Q: What surface does this nanobody cover on its target, the tryptophan synthase alpha chain (trpA) of Haloarcula marismortui?

A: It covers a largely hydrophobic pocket lined by strands, along with the loops and helices around the rim. CDR3 reaches inside, while CDR2 and framework residues rest on the rim. All structures and binding changes described here are computed predictions, not laboratory measurements.

Q: Here are the sequences, numbered sequentially along each chain with no antibody scheme.

Target: MGLERAFADEPAFVPYLAAGDPNYEASLEYVEALARGGADVIELGLPFSEPIAEGKTIQNAIVRSLEAGMTPDRFFQFVEDLDVDVPLVCMTYYNLIYQYGEGDSESRSDSENASGETASQGPRPFVEKAAAVGIEGLVVPDLPGEEAGPLRTACDEFDLDLVFIVAPTTKGDRLERMLEQVSGYVYVQARLGVTGAREDVDDATEDSLARLSDWDVPKAVGFGIKTGAHAERIVSAGADGIIVGSALVDIVAEGHENGDSTDAVADRLEAKARELKEGALRGAAERPQPERT

Starting nanobody: EVQLVESGGGLVQAGGSLRLSCAASGSTFSDNHMGWYRQAPGKQRVVVAVITSGGSTKYSNSVKGRFTISRDNAKNTVYLQMNSLKPEDTAVYYCARTYKGSYYTQFDHWGQGTQVTVSS

Computed backbone of the complex, before any changes:
């Protein structure tokens, strides 16, 4: 039973934090606080070098974690050290996944290069280790569906879900091919309107959900959600769950900048998580239903 | 249906320069973030430079000060000016279109790539 189970009975709340932000020990407490607050799935960012493509909030979180010593091996230890009962998903970039296998492999693969260097075993060593420590799914934003075959194969072998991101421009045959490969849930990425208002999710969210309405995969929306009222609107519009990142990462960042205690930051994260989960539950109660049972 | 076509690659001596171009079709170019990535032999793709829809730029440490990314929205084209080239810059260079998301940056389309070879 995959990540779909987190969406089965009620709307899912899916928070994100960069693992190890601002340090290993505090980050464990912050992730555990999100679970206490009502998280149904937790997305953990595995920090990668040079996050120059990300927005400032996430970029700074990754840098804080790396400066505090986070590595792929420490990330796997971090997952083992967590005391949570909810499914964990790893978010990272494909080159980190691929590179992990180069250090552990003595492969004589068909891809031998001119320099005599050993070829990578691909993503399999990373996926095997992720499964072994209890990771249940992967999000790999820089890997288009057309290139996902080797990762899909490894995930199938080790029973991990591979979560795909649906952008506003993902349509037609491309969308159908992606949805045929998806497992767990889809990450629905809303498009900002011309006005640029992040709190205005109505048109872009509705358009994306409408394109997906004929598909049975759980739809989690991850765009600009900061409050229980935002979560409520999105779920009432048809989303099966909410994904929240920057608002939570900002709480960690502000606590670090202000020198707040770990307990104080964890309390704020738990309270925010509860607000968001309760908002999602209100949104589900507002949906039209054919009859009372 | 978006197509990204890279050009301008070739063989160049160390210390030389090349200018890569990437022509985009099939969508509104000015709303997108664009990037250049490269894949050295036996390695995976890594970021080289990014440029936002608004023109802000960022560079990997390995190319900062030597490479310049730019865009021409009227021509739906992004460029990579590569100066002071080194043998370690040898790679297939890909242009990519990305979306400004809430906290994930998604890479929607990749070009077919253009080979750059820097001889010592």
């Amino acid at each position: 039973m995959g990540l779909e189970r987190a969406f089965a009975d009620e709307p899912a709340f899916v928070p994100y934090l960069a693992a190890g932000d601002p340090n290993y020990e505090a980050s464990l407490e912050y992730v555990e606080a999100l679970a206490r607050g009502g998280a149904d799935v937790i997305e953990l960012g595995l920090p990668f070098s040079e996050p120059i493509a990300e927005g400032k909030t996430i970029q700074n979180a990754i840098v804080r974690s790396l400066e505090a010593g986070m590595t792929p091996d420490r990330f796997f230890q971090f997952v083992e050290d967590l005391d949570v009962d909810v499914p964990l998903v790893c978010m990272t970039y494909y080159n980190l996944i691929y590179q992990y296998g180069e250090g552990d492999s003595e492969s004589r693969s068909d891809s031998e290069n001119a320099s005599g260097e050993t070829a990578s075993q691909g993503p399999r060593p990373f996926v095997e280790k992720a499964a072994a420590v209890g990771i249940e799914g992967l999000v790999v934003p820089d890997l288009p569906g057309e290139e996902a075959g080797p990762l899909r194969t490894a995930c199938d072998e080790f029973d991990l879900d591979l979560v795909f991101i649906v952008a506003p421009t993902t349509k037609g045959d491309r969308l159908e091919r992606m949805l045929e490969q998806v497992s767990g849930y889809v990450y629905v990425q809303a498009r900002l309107g011309v006005t640029g208002a992040r709190e205005d999710v109505d048109d872009a969210t509705e358009d994306s959900l409408a394109r997906l309405s004929d598909w049975d995969v759980p739809k989690a929306v991850g765009f600009g959600i900061k409050t229980g009222a935002h979560a409520e609107r999105i779920v009432s519009a048809g989303a099966d769950g909410i994904i929240v990142g920057s608002a939570l990462v900002d709480i960690v960042a502000e606590g670090h900048e202000n020198g707040d205690s770990t307990d104080a930051v964890a309390d704020r994260l738990e309270a925010k998580a509860r607000e968001l989960k309760e908002g999602a539950l209100r949104g589900a109660a507002e949906r039209p239903q054919p009859e009372r049972t | 249906e978006v197509q990204l076509v890279e050009s301008g690659g070739g063989l160049v001596q160390a210390g030389g320069s090349l200018r890569l171009s990437c022509a985009a079709s099939g969508s509104t170019f000015s709303d997108n973030h664009m990037g250049w990535y490269r894949q050295a032999p036996g390695k995976q793709r890594v970021v080289v430079a990014v440029i936002t829809s608004g023109g802000s730029t960022k560079y990997s440490n390995s190319v900062k000060g030597r490479f310049t990314i730019s865009r021409d929205n009227a021509k739906n084209t992004v460029y990579l000016q590569m100066n002071s080239l080194k043998p370690e810059d040898t790679a297939v260079y890909y242009c990519a279109r990305t979306y400004k998301g809430s906290y994930y940056t998604q890479f929607d389309h990749w070009g077919q790539g253009t080979q750059v070879t820097v001889s010592s």

The start is our working design. What does T105->D do to it?

A: Binder T105, in CDR3, rests against target A53 and hydrogen bonds to that residue's backbone and to E54. The mutant ranks far lower, with no reliable placement on the target. Aspartate probably suffers from losing threonine's methyl group and bringing a negative charge beside target E54.

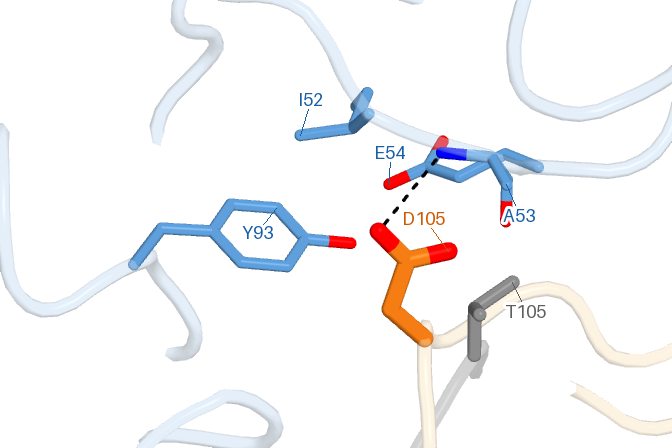
T105->D is shown near target I52, A53, E54 and Y93, with the old side chain gray, the new one orange and target residues blue. Dashes in these pictures mark polar contacts in a single prediction; the description keeps to bonds found in a majority of the models.

Q: What about G101->Q + Y104->L, also in CDR3?

A: Binder G101 only grazes target Q189, while Y104 sits among target M91, V139, P141, I165 and Y187. This pair ranks far lower, and its position is uncertain. Leucine may fill the pocket poorly, or the loop may need glycine's flexibility; the effects cannot be separated.

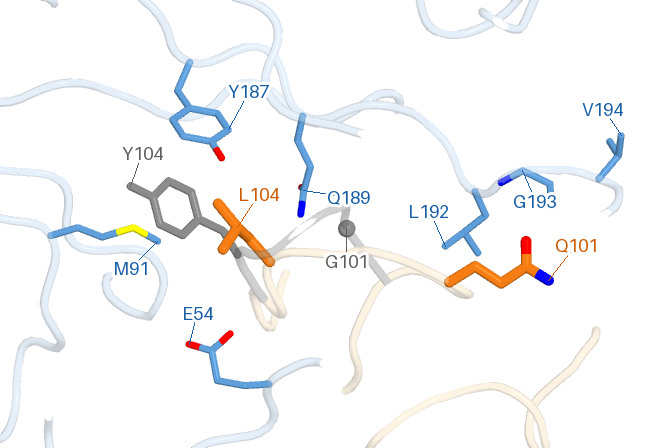
G101->Q + Y104->L is shown with target E54, M91, Y187, Q189 and L192.

Q: And S102->F + Y104->L?

A: Binder S102 makes a backbone hydrogen bond to target S246, and Y104 occupies the same pocket. Again the mutant ranks far lower, without a dependable pose. The shared leucine suggests that losing the ring is costly, though a bulky F102 could also contribute.

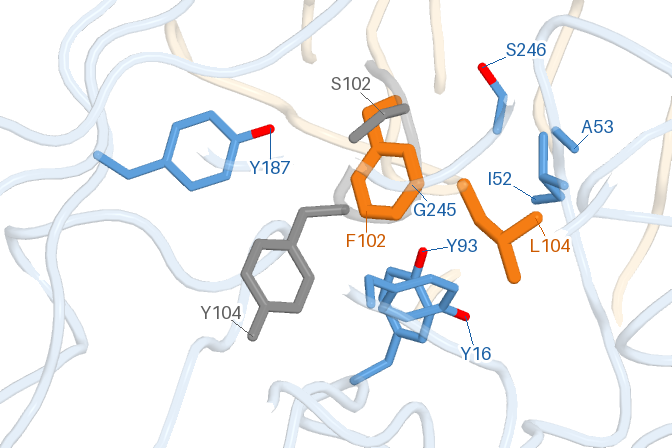
S102->F + Y104->L is shown near target Y16, Y187, G245 and S246, with the old binder laid onto the new pose.

Q: How does K100->Y + Y104->F fare?

A: Binder K100, in CDR3, just brushes target Q189, and Y104 has its pocket contacts. The mutant ranks slightly higher and becomes the working design. Y100 lies against target E54 and G55, while F104 keeps all those pocket contacts except V139. A ring without a hydroxyl seems sufficient there, but neither replacement can take the credit alone.

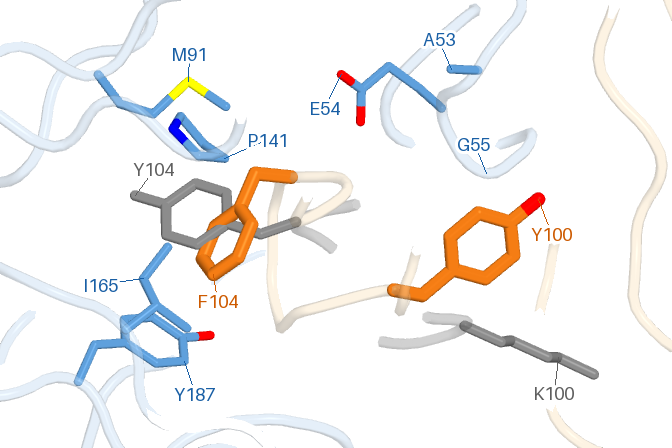
K100->Y + Y104->F is shown with target E54, G55, M91, P141, I165 and Y187.

Q: What happens with Y100->K + F104->D?

A: These remove the binder rings lying on target E54 and G55 and in the pocket around I165. The result ranks far lower, and no trustworthy pose emerges. Burying aspartate's charge among hydrophobic side chains is the likelier cause, although both positions change.

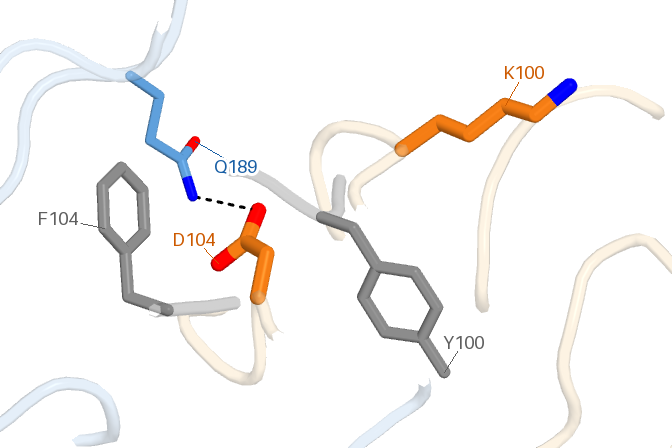
Y100->K + F104->D is shown near target Q189, with the old binder superimposed on the new pose.

Q: What does S102->I do?

A: In the working design, binder S102 hydrogen bonds with target Y187 and the backbones of G245 and S246. Isoleucine ranks lower. It keeps the Y187 bond and touches target G222, F223, I243 and V244, but the other two bonds disappear, as does binder Y100's packing. This spot appears to prefer a hydrogen bonding partner to added hydrophobic bulk.

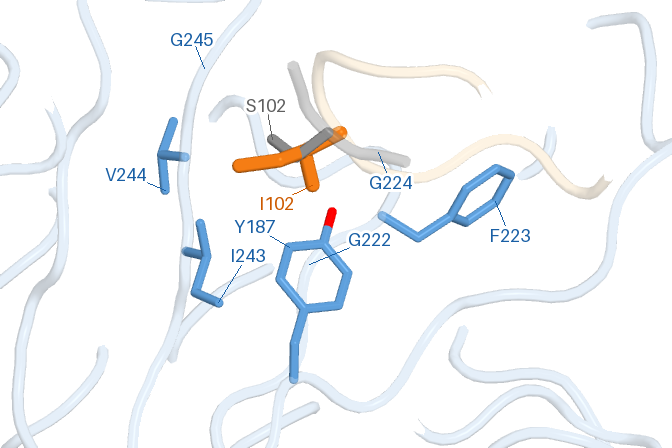
S102->I is shown with target Y187, G222, F223, I243 and V244.

Q: And Q106->M, further along CDR3?

A: Binder Q106 touches target I165 and hydrogen bonds to its backbone. The ranking hardly moves, so glutamine stays. Methionine contacts target P141 and I165, perhaps trading a polar bond for comparable nonpolar packing.

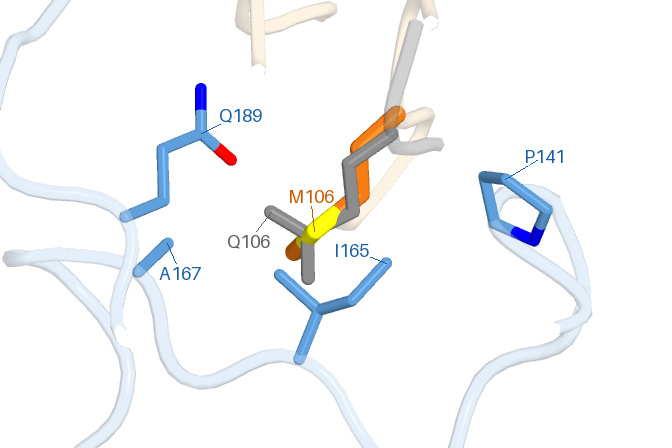
Q106->M is shown with target P141, I165, A167 and Q189.

Q: What about S102->E?

A: Binder S102 still has its bonds to target Y187, G245 and S246. This mutant ranks far higher and is carried forward as the working design. The glutamate hydrogen bonds to the backbones of target G224, G245 and S246 and to the S246 side chain, and lies against F223, V244 and G245.

Backbone NH groups can cradle a carboxylate much as they hold a phosphate. That probably explains the preference: serine is short and neutral, and isoleucine's side chain cannot accept hydrogen bonds.

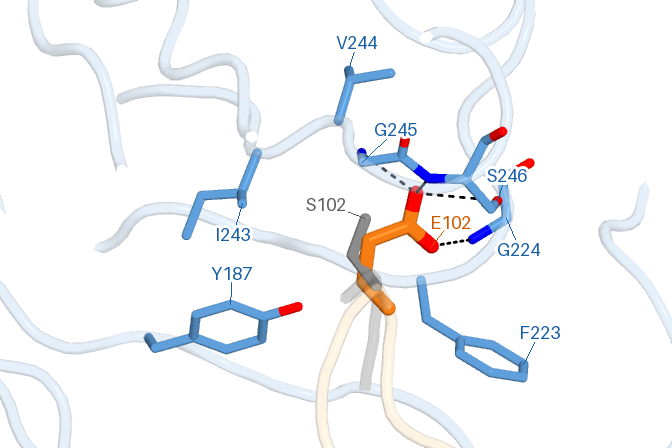
S102->E is shown with target F223, G224, V244, G245 and S246.

Q: How does V50->I, in CDR2, compare?

A: Binder V50 sits against target loop residues I52 and A53. With isoleucine, the design ranks far lower. Both contacts persist, so they do not explain the drop. Elsewhere some contacts form and others vanish, including binder K58's bond to target Q59 and V46's contact with target N95. The extra carbon may shift how the nanobody sits.

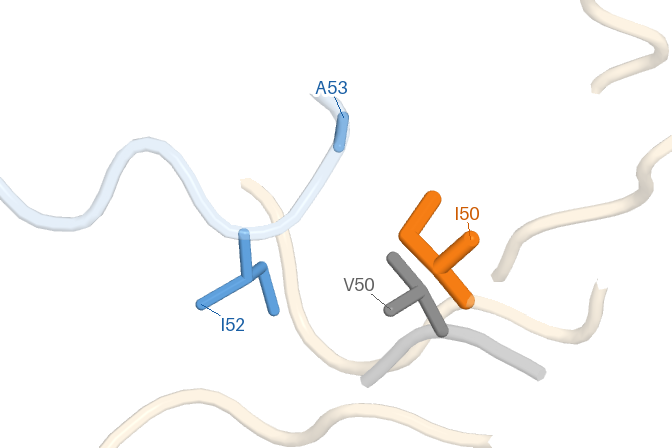
V50->I is shown with target I52 and A53.

Q: What does Q106->M do now that the binder carries E102?

A: Here binder Q106 touches target I165 and Q189. The mutant comes out about level and is not kept. Methionine contacts target I165 and A167, apparently another even exchange.

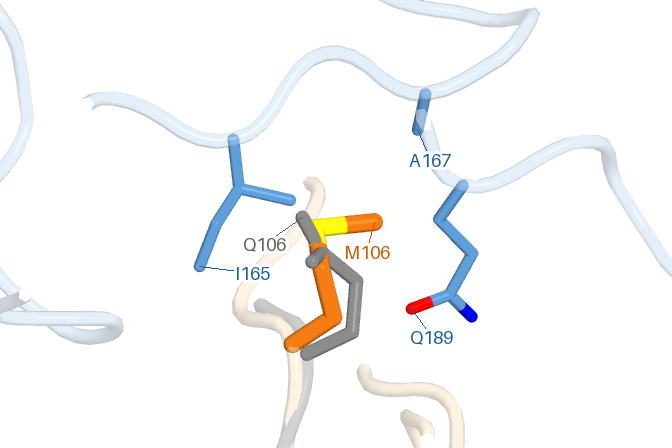
Q106->M is shown with target I165, A167 and Q189.

Q: And Q106->L?

A: It replaces the same glutamine against target I165 and Q189. Leucine ranks higher and joins the working design. It touches target A167, and binder T105 regains its packing against target A53. A compact, branched side chain may seat the loop better, but methionine also reaches A167, so that contact alone is no explanation.

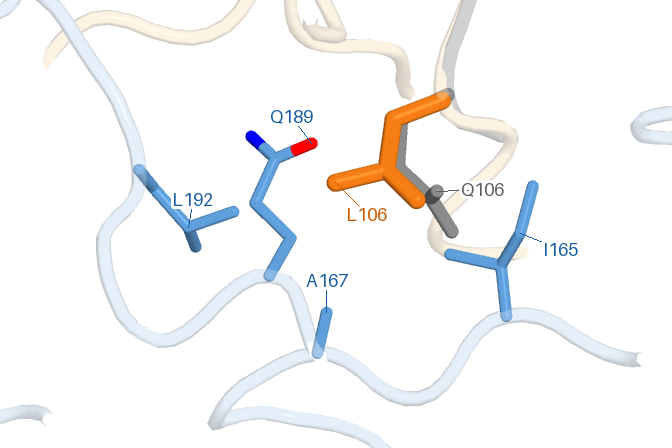
Q106->L is shown with target I165, A167, Q189 and L192.

Q: What comes of Y99->M + Y103->L in CDR3?

A: Binder Y99 leans on target L192. Y103 nestles among target Y16, I58, M91 and Y187 and hydrogen bonds to E43. Together the replacements rank far lower. M99 touches target R191 instead, while L103 stays in the pocket but loses E43 and I58. Losing tyrosine's reach and hydroxyl there is a plausible cause, though M99 may share the blame.

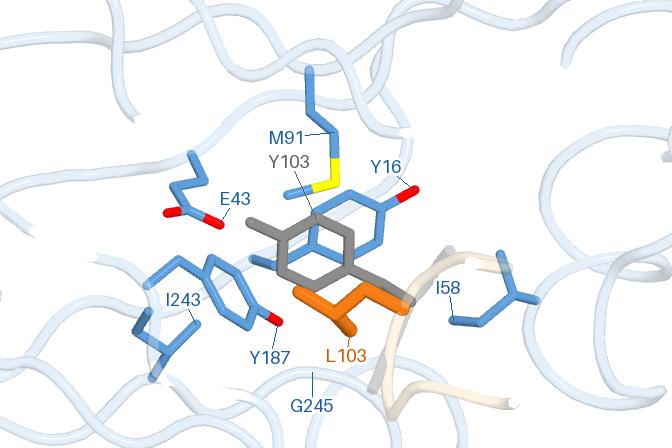
Y103->L is shown with target Y16, E43, I58, M91 and Y187.

Q: How about D108->S?

A: Binder D108, near the end of CDR3, hydrogen bonds to target T169 and, through its backbone, to R174. Serine ranks lower. The backbone bond survives but the T169 bond does not. Serine may be too short, and it offers no negative charge to complement target R174.

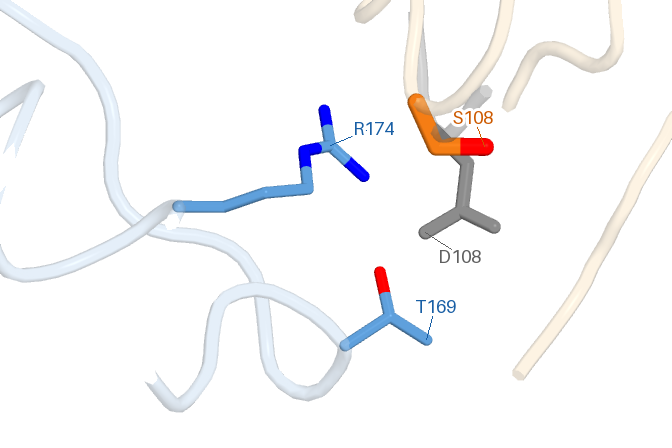
D108->S is shown with target T169 and R174.

Q: What does Y100->K do by itself?

A: Binder Y100 lies on target E54 and G55, with a backbone bond to Q189. The ranking is essentially unchanged, and tyrosine stays. Lysine keeps only the backbone bond, so the ring's packing seems dispensable. This also points to F104->D as the trouble in the earlier pair, although the surrounding sequence differs.

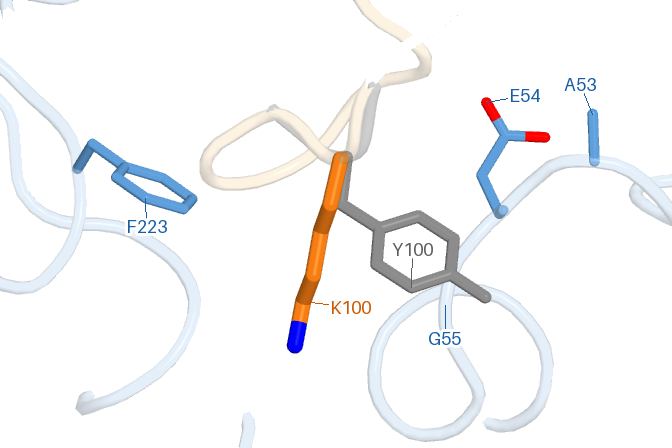
Y100->K is shown with target A53, E54, G55 and F223.

Q: Which design ranks highest overall?

A: The one carrying K100->Y + S102->E + Y104->F + Q106->L. It ranks far higher than the start, and its interface is predicted with confidence.

Final nanobody: EVQLVESGGGLVQAGGSLRLSCAASGSTFSDNHMGWYRQAPGKQRVVVAVITSGGSTKYSNSVKGRFTISRDNAKNTVYLQMNSLKPEDTAVYYCARTYYGEYFTLFDHWGQGTQVTVSS

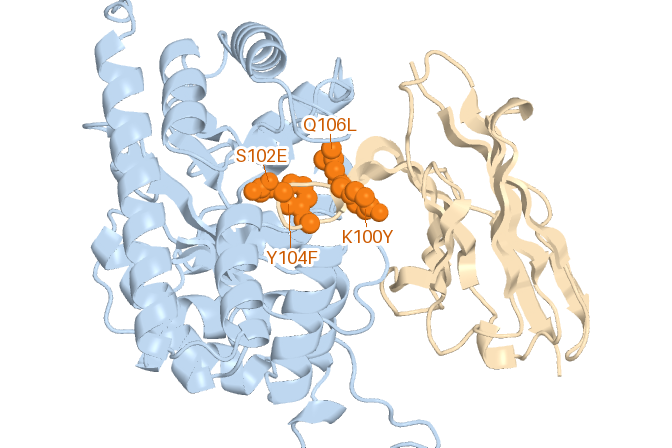
The whole final complex is shown with the target pale blue, the binder pale orange and side chains that differ from the start as orange spheres.

Q: So what does this target want from a binder?

A: The predictions favor a CDR3 that fills the pocket and satisfies its polar groups. The clearest preference is glutamate at binder position 102, facing the target backbone at G224, G245 and S246. Aromatic rings appear favored at binder 103 and 104, with Y103 reaching target E43, though that evidence comes from paired replacements. The binder also does best with threonine at 105, leucine at 106, aspartate at 108 and valine at 50, while 100 accepts tyrosine or lysine.

The predictions disfavor isoleucine at binder 50 or 102, serine at 108, aspartate at 105, and probably leucine at 103 or 104 and aspartate at 104. Negative charge is expected to help binding where the target offers hydrogen bond donors, and to hurt beside target E54 or in the hydrophobic part of the pocket.